The nanobody in this run covered a mostly helical surface on an arylsulfate sulfotransferase-like protein from Alphaproteobacteria, where nonpolar side chains lie among arginines and glutamates. All structures and binding effects here were computed rather than measured, so they may be mistaken.

Target sequence: MSLVKRSLTLKGHRTSLALEPEFWQVLDETARSRKASLASVVDAIDGERPPEQALSSAVRVWVIRTLRRAART

Starting nanobody: EVQLVESGGGTVQPGGSLRLSCEVSGTTIILITPGWDRQAPGKQRELVATINIIGEINYADSVKGRFAISRDKDKNTVYLEMNNLKPEDTAVYYCDVGRYDFRTGKYDHSWGQGTQVTVSS

Structure prediction before any mutation:
Amino acid sequence: MSLVKRSLTLKGHRTSLALEPEFWQVLDETARSRKASLASVVDAIDGERPPEQALSSAVRVWVIRTLRRAART
Amino acid sequence: EVQLVESGGGTVQPGGSLRLSCEVSGTTIILITPGWDRQAPGKQRELVATINIIGEINYADSVKGRFAISRDKDKNTVYLEMNNLKPEDTAVYYCDVGRYDFRTGKYDHSWGQGTQVTVSS
């Protein structure tokens, strides 16, 4: 299974992002649970990543690290 | 820098209700995993409620059915509705946010200074 490309508008600019489907699934669920758009979730990650980190890398890392953290207790 | 301000605590009689609020600044509520902890005098801090990344909610057994966690993206605020309060719920309640920090590469938790809830007859 290869990358799935989606176009998003981030801060008024069209951006193309390619991720594996598993990451899109988590991002879609994240957006739904927060009653936010997919673009707003990706935009929030874009705003917090270091400038030298590619957006696709930042998104994947955020998903993995946040999923792998057990709830406290 | 992430900052958390809890409010809404107070003194109520058994059976009463309170709503706690936690205003989050320095990050967006979109990227955090929110929760509430509490600590009674002389006891260990305990988890009360959490919302995970995909929106699944967990409650401590002692509060299930009585407490409800929620959030409001537009106000950047996390809530804890507390109903049918019991003397055993007396504690300092802390807002707890989990967040991945891109700069350190670590998943961190932040807490505010807490808000006192007292349930007395």
């Amino acid at each position: 299974m290869s990358l799935v490309k989606r176009s998003l508008t981030l801060k008024g600019h069209r951006t193309s992002l390619a991720l594996e489907p598993e990451f899109w699934q988590v991002l879609d669920e994240t957006a739904r649970s927060r009653k936010a758009s997919l673009a707003s979730v990706v935009d929030a990650i874009d705003g917090e990543r270091p400038p030298e980190q590619a957006l696709s890398s930042a998104v994947r890392v955020w998903v993995i690290r946040t999923l792998r953290r057990a709830a406290r207790t | 820098e992430v900052q958390l301000v809890e409010s809404g605590g107070g003194t109520v009689q058994p059976g009463g209700s309170l709503r706690l609020s936690c205003e989050v600044s320095g990050t967006t509520i979109i990227l955090i995993t929110p929760g509430w902890d509490r600590q009674a005098p002389g006891k260990q801090r305990e988890l009360v409620a959490t919302i995970n990344i995909i929106g699944e909610i967990n409650y401590a057994d002692s509060v299930k059915g009585r407490f409800a966690i929620s959030r409001d993206k537009d106000k950047n605020t996390v809530y804890l509705e507390m109903n049918n309060l019991k003397p055993e719920d007396t504690a300092v309640y802390y807002c707890d946010v989990g967040r991945y920090d891109f700069r350190t590469g670590k998943y961190d938790h932040s807490w505010g200074q807490g808000t006192q809830v007292t349930v007395s007859s």

Numbering runs sequentially along each chain, with no antibody scheme. Substituted residues always belong to the binder, and each round was built on and compared with the best design so far.

Round 1 put leucine in place of both Ile30 (CDR1) and Ile53 (CDR2), and threonine in place of Tyr107 (CDR3). Both isoleucines had hydrogen-bonded through the backbone to the target's Arg34. Ile30 also touched the target's Val41, Ile53 its Trp62, Thr66 and Leu67, and Tyr107 its Thr66 and Arg69. The variant was far less likely to bind, by the model. No reliable pose emerged, and with all three CDRs altered, no single substitution could be blamed.

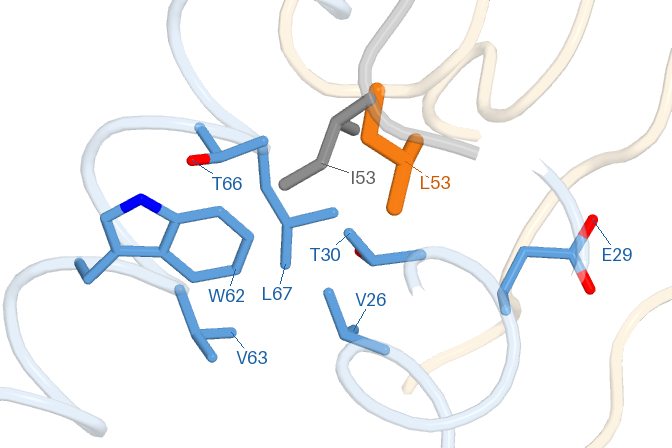
Leucine in place of Ile53 near the target's Trp62, Thr66 and Leu67, with the old side chain gray, the new one orange and target residues blue. Dashes in these pictures mark polar contacts in a single prediction; only those that persist from model to model count as bonds in the text.

Round 2 tried threonine in place of Ile30, tyrosine in place of Asp96 (CDR3) and tryptophan in place of Tyr107. Ile30 and Tyr107 had the contacts just described, while Asp96 had no steady partner. This combination badly underperformed in silico and could not be placed with confidence. Lost nonpolar surface at 30 or extra bulk in CDR3 might have been responsible.

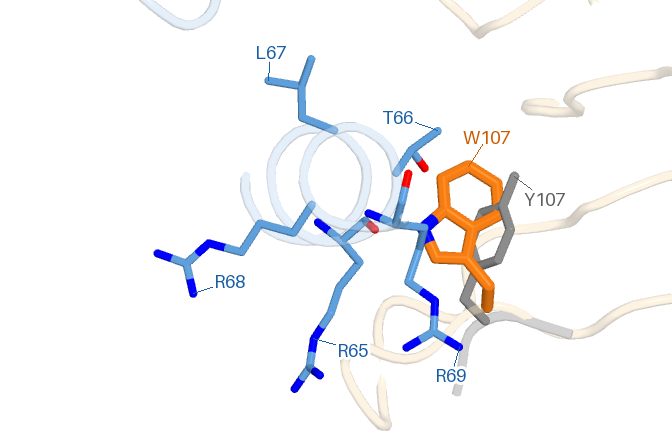
Tryptophan in place of Tyr107, overlaid on the earlier pose near the target's Arg65, Thr66 and Arg69.

In round 3 came phenylalanine in place of Leu31 (CDR1) and serine in place of Thr50 (CDR2). Leu31 had nestled among the target's Ala44, Ile45, Glu48 and Trp62, whereas Thr50 made no lasting contact. The pair was predicted to be severely damaging. There was no dependable pose to inspect, but a rigid ring may not fit a space that suits leucine.

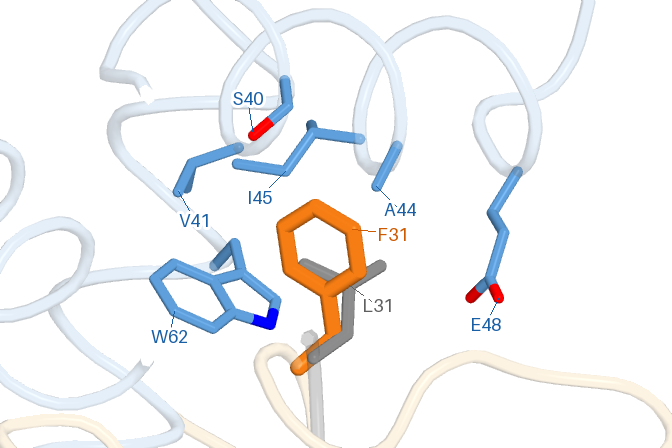
Phenylalanine in place of Leu31, overlaid on the earlier pose among the target's Ala44, Ile45, Glu48 and Trp62.

Round 4 stayed in CDR3, with alanine in place of Tyr100 and arginine in place of Phe102. The tyrosine had rested on the target's Val61, Trp62 and Arg65, and the phenylalanine on its Ile45, Glu48, Arg49, Pro50, Ala58 and Trp62. By the model, binding became much less likely, and the binder's position was uncertain. Removing both rings probably stripped away much of the nonpolar packing.

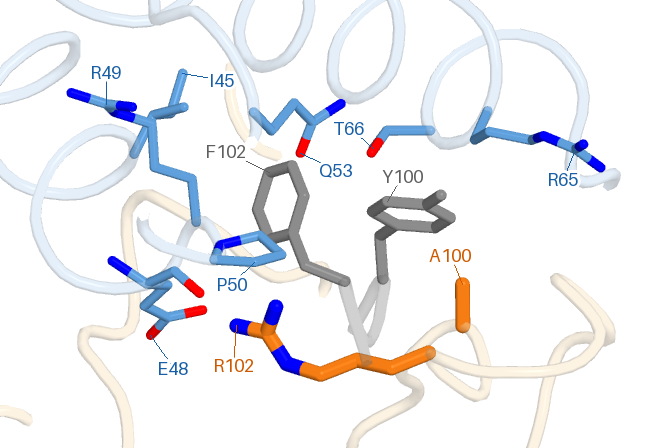
Alanine in place of Tyr100 and arginine in place of Phe102, overlaid on the earlier pose near the target's Ile45, Pro50 and Arg65.

Round 5 used tyrosine in place of Phe102, in that same pocket, and alanine in place of Gly105 (CDR3), which had only grazed the target's Arg65. The design underperformed by a wide margin in silico, with no trustworthy pose. The pocket may lack room for a hydroxyl, or the loop may need glycine's flexibility.

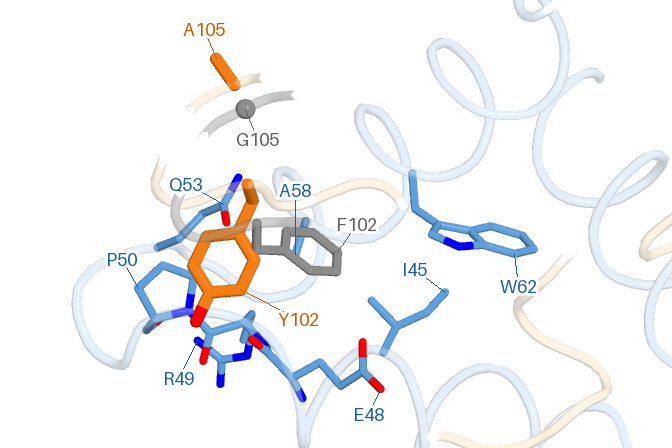
Tyrosine in place of Phe102 and alanine in place of Gly105, overlaid on the earlier pose near the target's Ile45, Pro50 and Trp62.

Round 6 combined leucine in place of Ile54 (CDR2), arginine in place of Lys106 (CDR3) and threonine in place of Tyr107. Ile54 had touched the target's Glu29, Lys106 nothing consistently, and Tyr107 the target's Thr66 and Arg69. The result was less likely to bind, by the model. Leu54 reached the target's Val26 and Leu67, Arg106 found no partner, and Thr107 kept only Arg69. Threonine may have surrendered the ring's packing without offering anything in return.

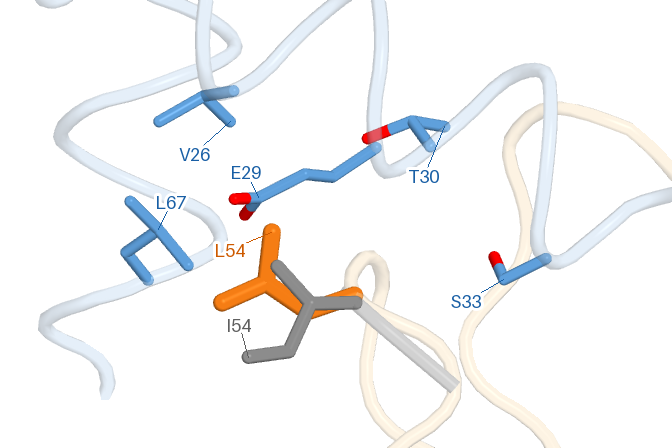
Leucine in place of Ile54 near the target's Val26, Glu29 and Leu67.

For round 7, the binder took glutamate in place of Ile29 (CDR1), methionine in place of Thr50 and glutamine in place of Tyr100. Ile29 had brushed the target's Arg34, Thr50 had no regular contact, and Tyr100 lay on the target's Val61, Trp62 and Arg65. The predicted damage was large, and no credible pose remained. Loss of the ring was a plausible cause, though the other changes could have disturbed the loops.

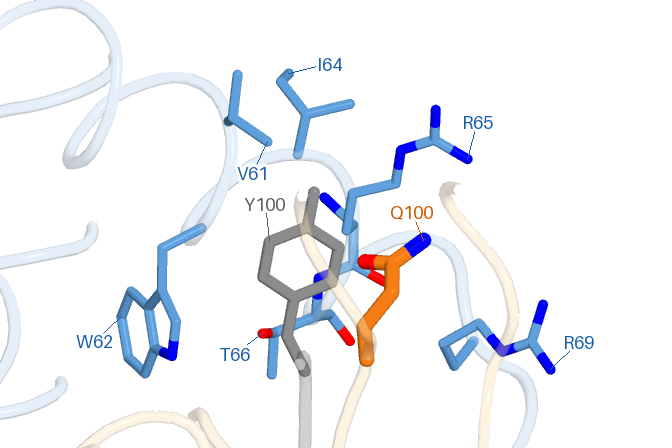
Glutamine in place of Tyr100, overlaid on the earlier pose near the target's Val61, Trp62 and Arg65.

Round 8 brought glycine in place of Ile53, leucine in place of Ile54 and glutamate in place of Tyr107. Ile53 had bonded to the target's Arg34 and leaned on its Trp62, Thr66 and Leu67, Ile54 had met its Glu29, and Tyr107 its Thr66 and Arg69. The variant outperformed the starting design in silico, and all three substitutions were carried forward.

Glu107 formed salt bridges with the target's Arg65 and Arg69. Gly53 kept the backbone bond, Leu54 touched the target's Leu67 and Ala70, and the binder's Asn52 also reached Ala70. Meanwhile, the binder's Ile32 and Arg71 lost contacts with Arg34, and its Tyr100 left Trp62. Charge pairing may have outweighed the lost packing. Leu54 had also been present in round 6, so it was no guarantee of a gain.

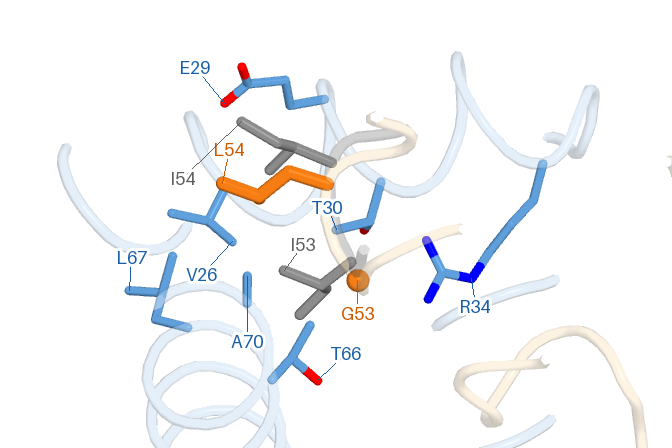
Glycine in place of Ile53 and leucine in place of Ile54 near the target's Arg34, Leu67 and Ala70.

Round 9 tested valine in place of both Leu54 and Phe102, with tryptophan in place of Gly98 (CDR3). Leu54 had contacted the target's Leu67 and Ala70, Gly98 had skimmed its Arg69, and Phe102 had filled the pocket by its Ile45 and Trp62. The model made this design far less likely to bind and settled on no pose. Valine may have underfilled either site, and tryptophan could have crowded CDR3.

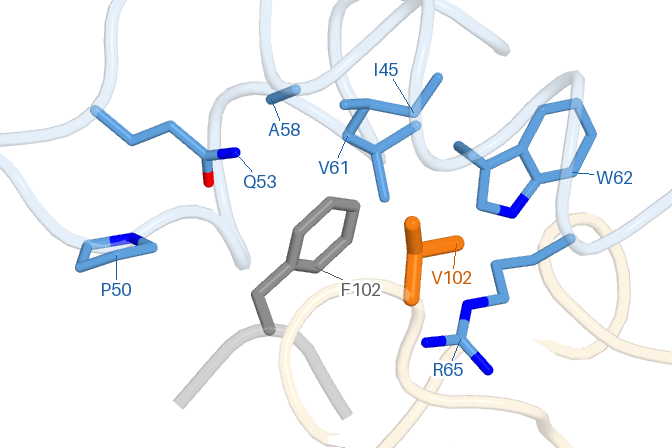
Valine in place of Phe102, overlaid on the earlier pose near the target's Ile45, Ala58 and Trp62.

Round 10 introduced proline in place of Ile30, valine in place of Leu31 and serine in place of Gly53. The backbones at 30 and 53 had bonded to the target's Arg34, and Leu31 now had a backbone bond to the target's Trp62 besides its packing. Together these were predicted to be highly damaging, leaving the pose unresolved. Proline restricts the backbone and valine shortens the reach, so either could have unseated CDR1.

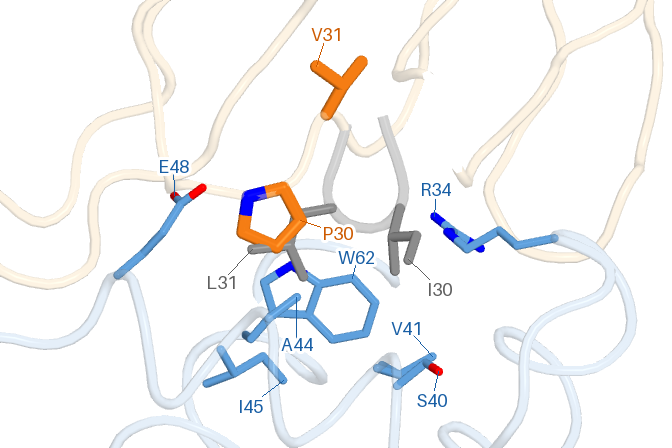
Proline in place of Ile30 and valine in place of Leu31, overlaid on the earlier pose near the target's Arg34, Val41 and Trp62.

Round 11 paired valine in place of Ile29, by then without a steady contact, with leucine in place of Ile30, which touched the target's Arg34 and Val41. This was predicted to be advantageous, and both were kept. Val29 stayed clear of the target, while Leu30 preserved the backbone bond and moved its packing to the target's Ser40. The binder's framework Arg71 regained contact with Arg34, so CDR1 may have settled more comfortably. Leu30 had also appeared in round 1, which suggests that its neighbors mattered.

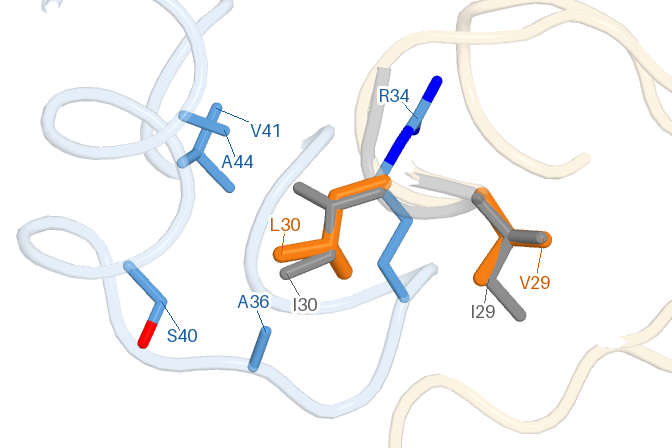
Valine in place of Ile29 and leucine in place of Ile30 near the target's Arg34, Ser40 and Val41.

Round 12 altered CDR1 with lysine in place of Thr27, phenylalanine in place of Leu30 and proline in place of Thr33. The threonines had hydrogen-bonded to the target's Glu48 and Arg69, respectively, and Leu30 had engaged its Arg34 and Ser40. In silico, the variant underperformed heavily and lacked a convincing pose. Lost hydrogen bonds, added bulk and a stiffer backbone were all possible causes.

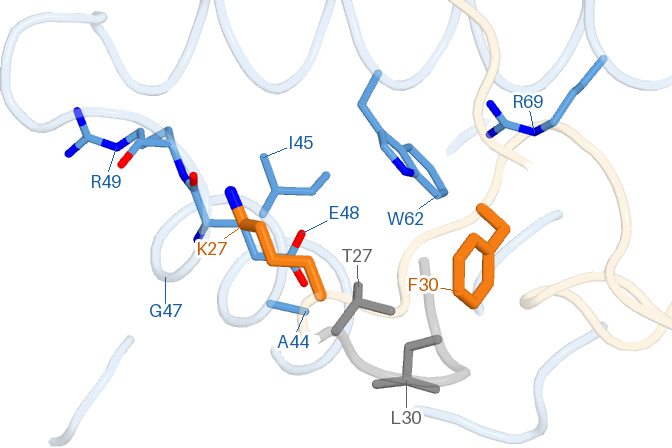
Lysine in place of Thr27 and phenylalanine in place of Leu30, overlaid on the earlier pose with the target's Ala44, Glu48 and Trp62.

Round 13 put serine in place of both Thr33, the partner of the target's Arg69, and Phe102, in its pocket. Binding was much less likely, by the model. Ser33 kept the hydrogen bond and packed against Arg69, but Ser102 merely brushed the target's Pro50 and Gln53, and the binder's Gly105 lost a backbone bond to the target's Arg65. The emptied pocket was the likelier cause.

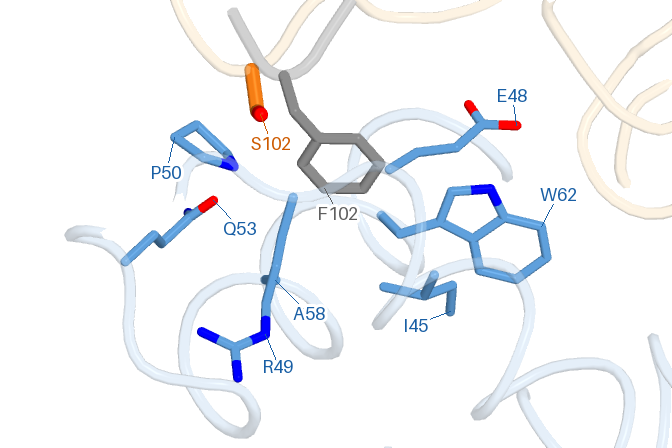
Serine in place of Phe102 near the target's Ile45, Pro50, Gln53 and Trp62.

Round 14 tried leucine in place of Gly35 (CDR1), which had no stable contact, and serine in place of Asn52 (CDR2), which touched the target's Ala70. The design was more likely to bind, by the model, and became the best design so far. Leu35 lay against the target's Arg72, while Ser52 had no steady partner. Packing along the arginine's hydrocarbon stem may have helped, though neither change was tested alone.

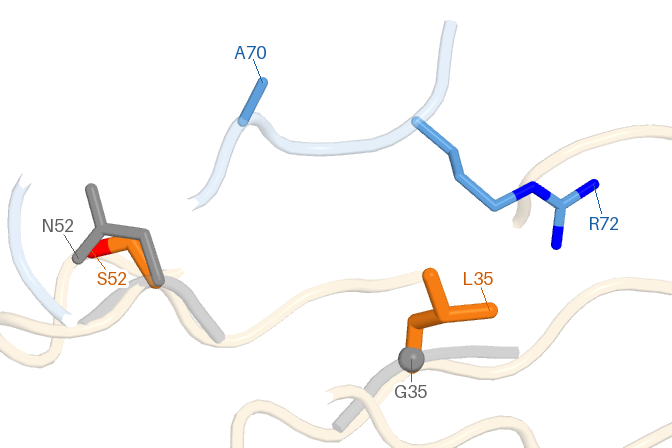
Leucine in place of Gly35 and serine in place of Asn52 near the target's Ala70 and Arg72.

Round 15 used serine in place of both Thr28 (CDR1) and Leu35, and methionine in place of Gly55 (CDR2). Thr28 had lightly touched the target's Ala44 and Glu48, Leu35 had rested on its Arg72, and Gly55 had grazed its Ser33. The set was predicted to be tolerated, performing about the same, and was not kept. Ser28 made a backbone bond to Glu48, Ser35 both bonded to and packed against Arg72, and Met55 met the target's Glu29 and Ser33. Further contacts appeared with the target's Val41, Arg69 and Thr73, so the contacts did not explain the lack of gain.

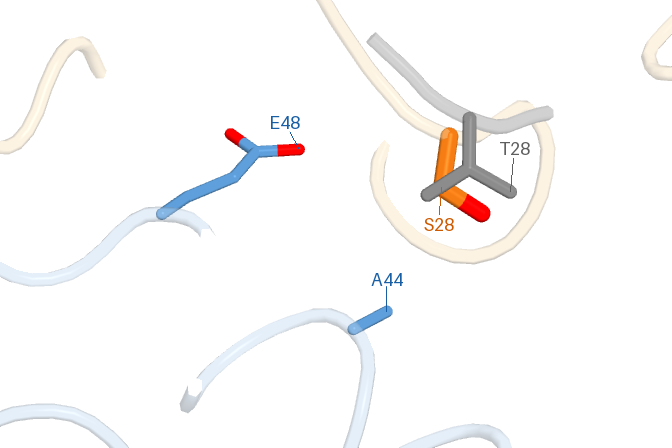
Serine in place of Thr28 beside the target's Ala44 and Glu48.

In round 16, the substitutions were histidine in place of Leu30, which touched the target's Arg34 and Ser40, and tryptophan in place of Tyr100, which touched its Val61 and Arg65. The model predicted severe damage and gave no reliable pose. A polar ring may not suit position 30, or tryptophan may be too large at 100.

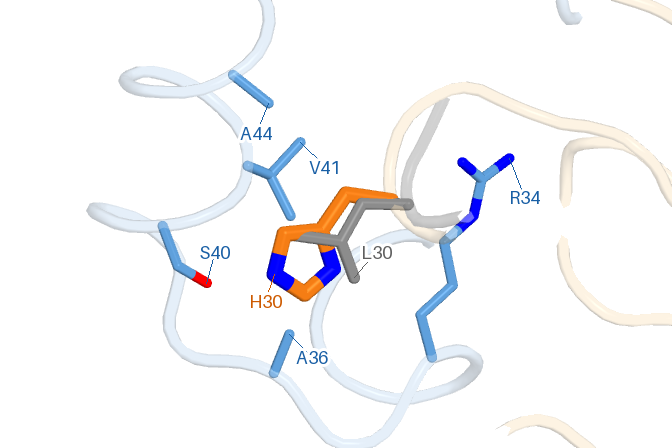
Histidine in place of Leu30, overlaid on the earlier pose near the target's Arg34, Ser40 and Val41.

Round 17 set phenylalanine in place of Leu54, then against the target's Leu67, and glycine in place of Tyr100, against its Val61 and Arg65. The variant underperformed sharply in silico. Phe54 spread across the target's Val26, Glu29, Leu67 and Ala70, but Gly100 held no contact and the pose shifted. The binder's Phe102 lost the target's Ile45 and Glu48, and its framework Lys73 lost Ala36. Tyr100 may have braced its neighbor, though Phe54 could also have moved the binder.

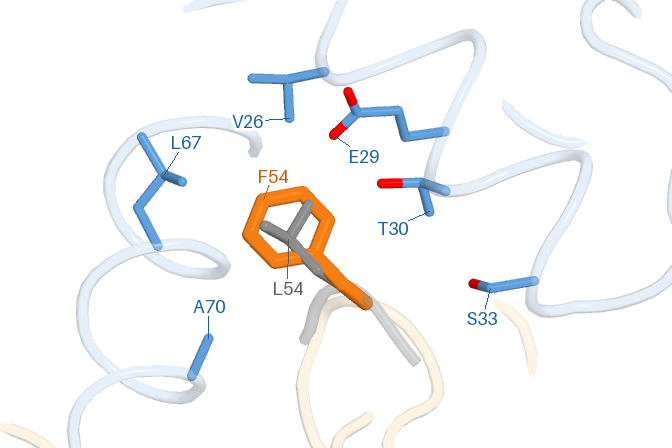
Phenylalanine in place of Leu54 near the target's Val26, Glu29, Leu67 and Ala70.

The best design overall came from round 14 and carried Val29, Leu30, Leu35, Ser52, Gly53, Leu54 and Glu107. It had a confidently predicted interface and was far more likely to bind than the start, by the model.

Final nanobody: EVQLVESGGGTVQPGGSLRLSCEVSGTTVLLITPLWDRQAPGKQRELVATISGLGEINYADSVKGRFAISRDKDKNTVYLEMNNLKPEDTAVYYCDVGRYDFRTGKEDHSWGQGTQVTVSS

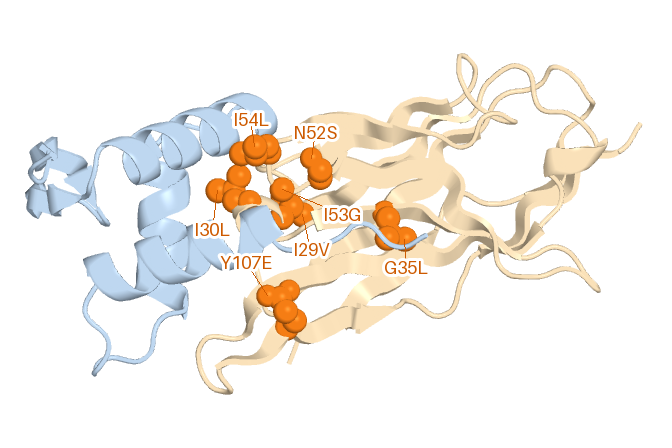
The final complex, with the target pale blue, the binder pale orange and side chains that differ from the start as orange spheres.

Against this target, the predictions favor a nonpolar core made of the binder's Leu31, Tyr100 and Phe102, gathered around the target's Ile45, Val61 and Trp62. Every variant that changed one of these fared far worse in silico, even with similar side chains, although always alongside other substitutions.

Around that core, they favor complementary charges. The binder's Glu107 paired with the target's Arg65 and Arg69, its Asp96 with Arg72, and its Arg99 with Glu48, which also hydrogen-bonded to the binder's Thr27. The target's Arg34 took backbone bonds from binder positions 30 and 53, where leucine and glycine were the preferred combination. Leucine at 54 suited the target's Leu67, and either leucine or serine at 35 could engage its Arg72.

The predictions argue against shrinking, enlarging or adding polarity to the core residues, against prolines in CDR1 and rings at position 30, and against assuming that extra contacts at the rim make a better binder.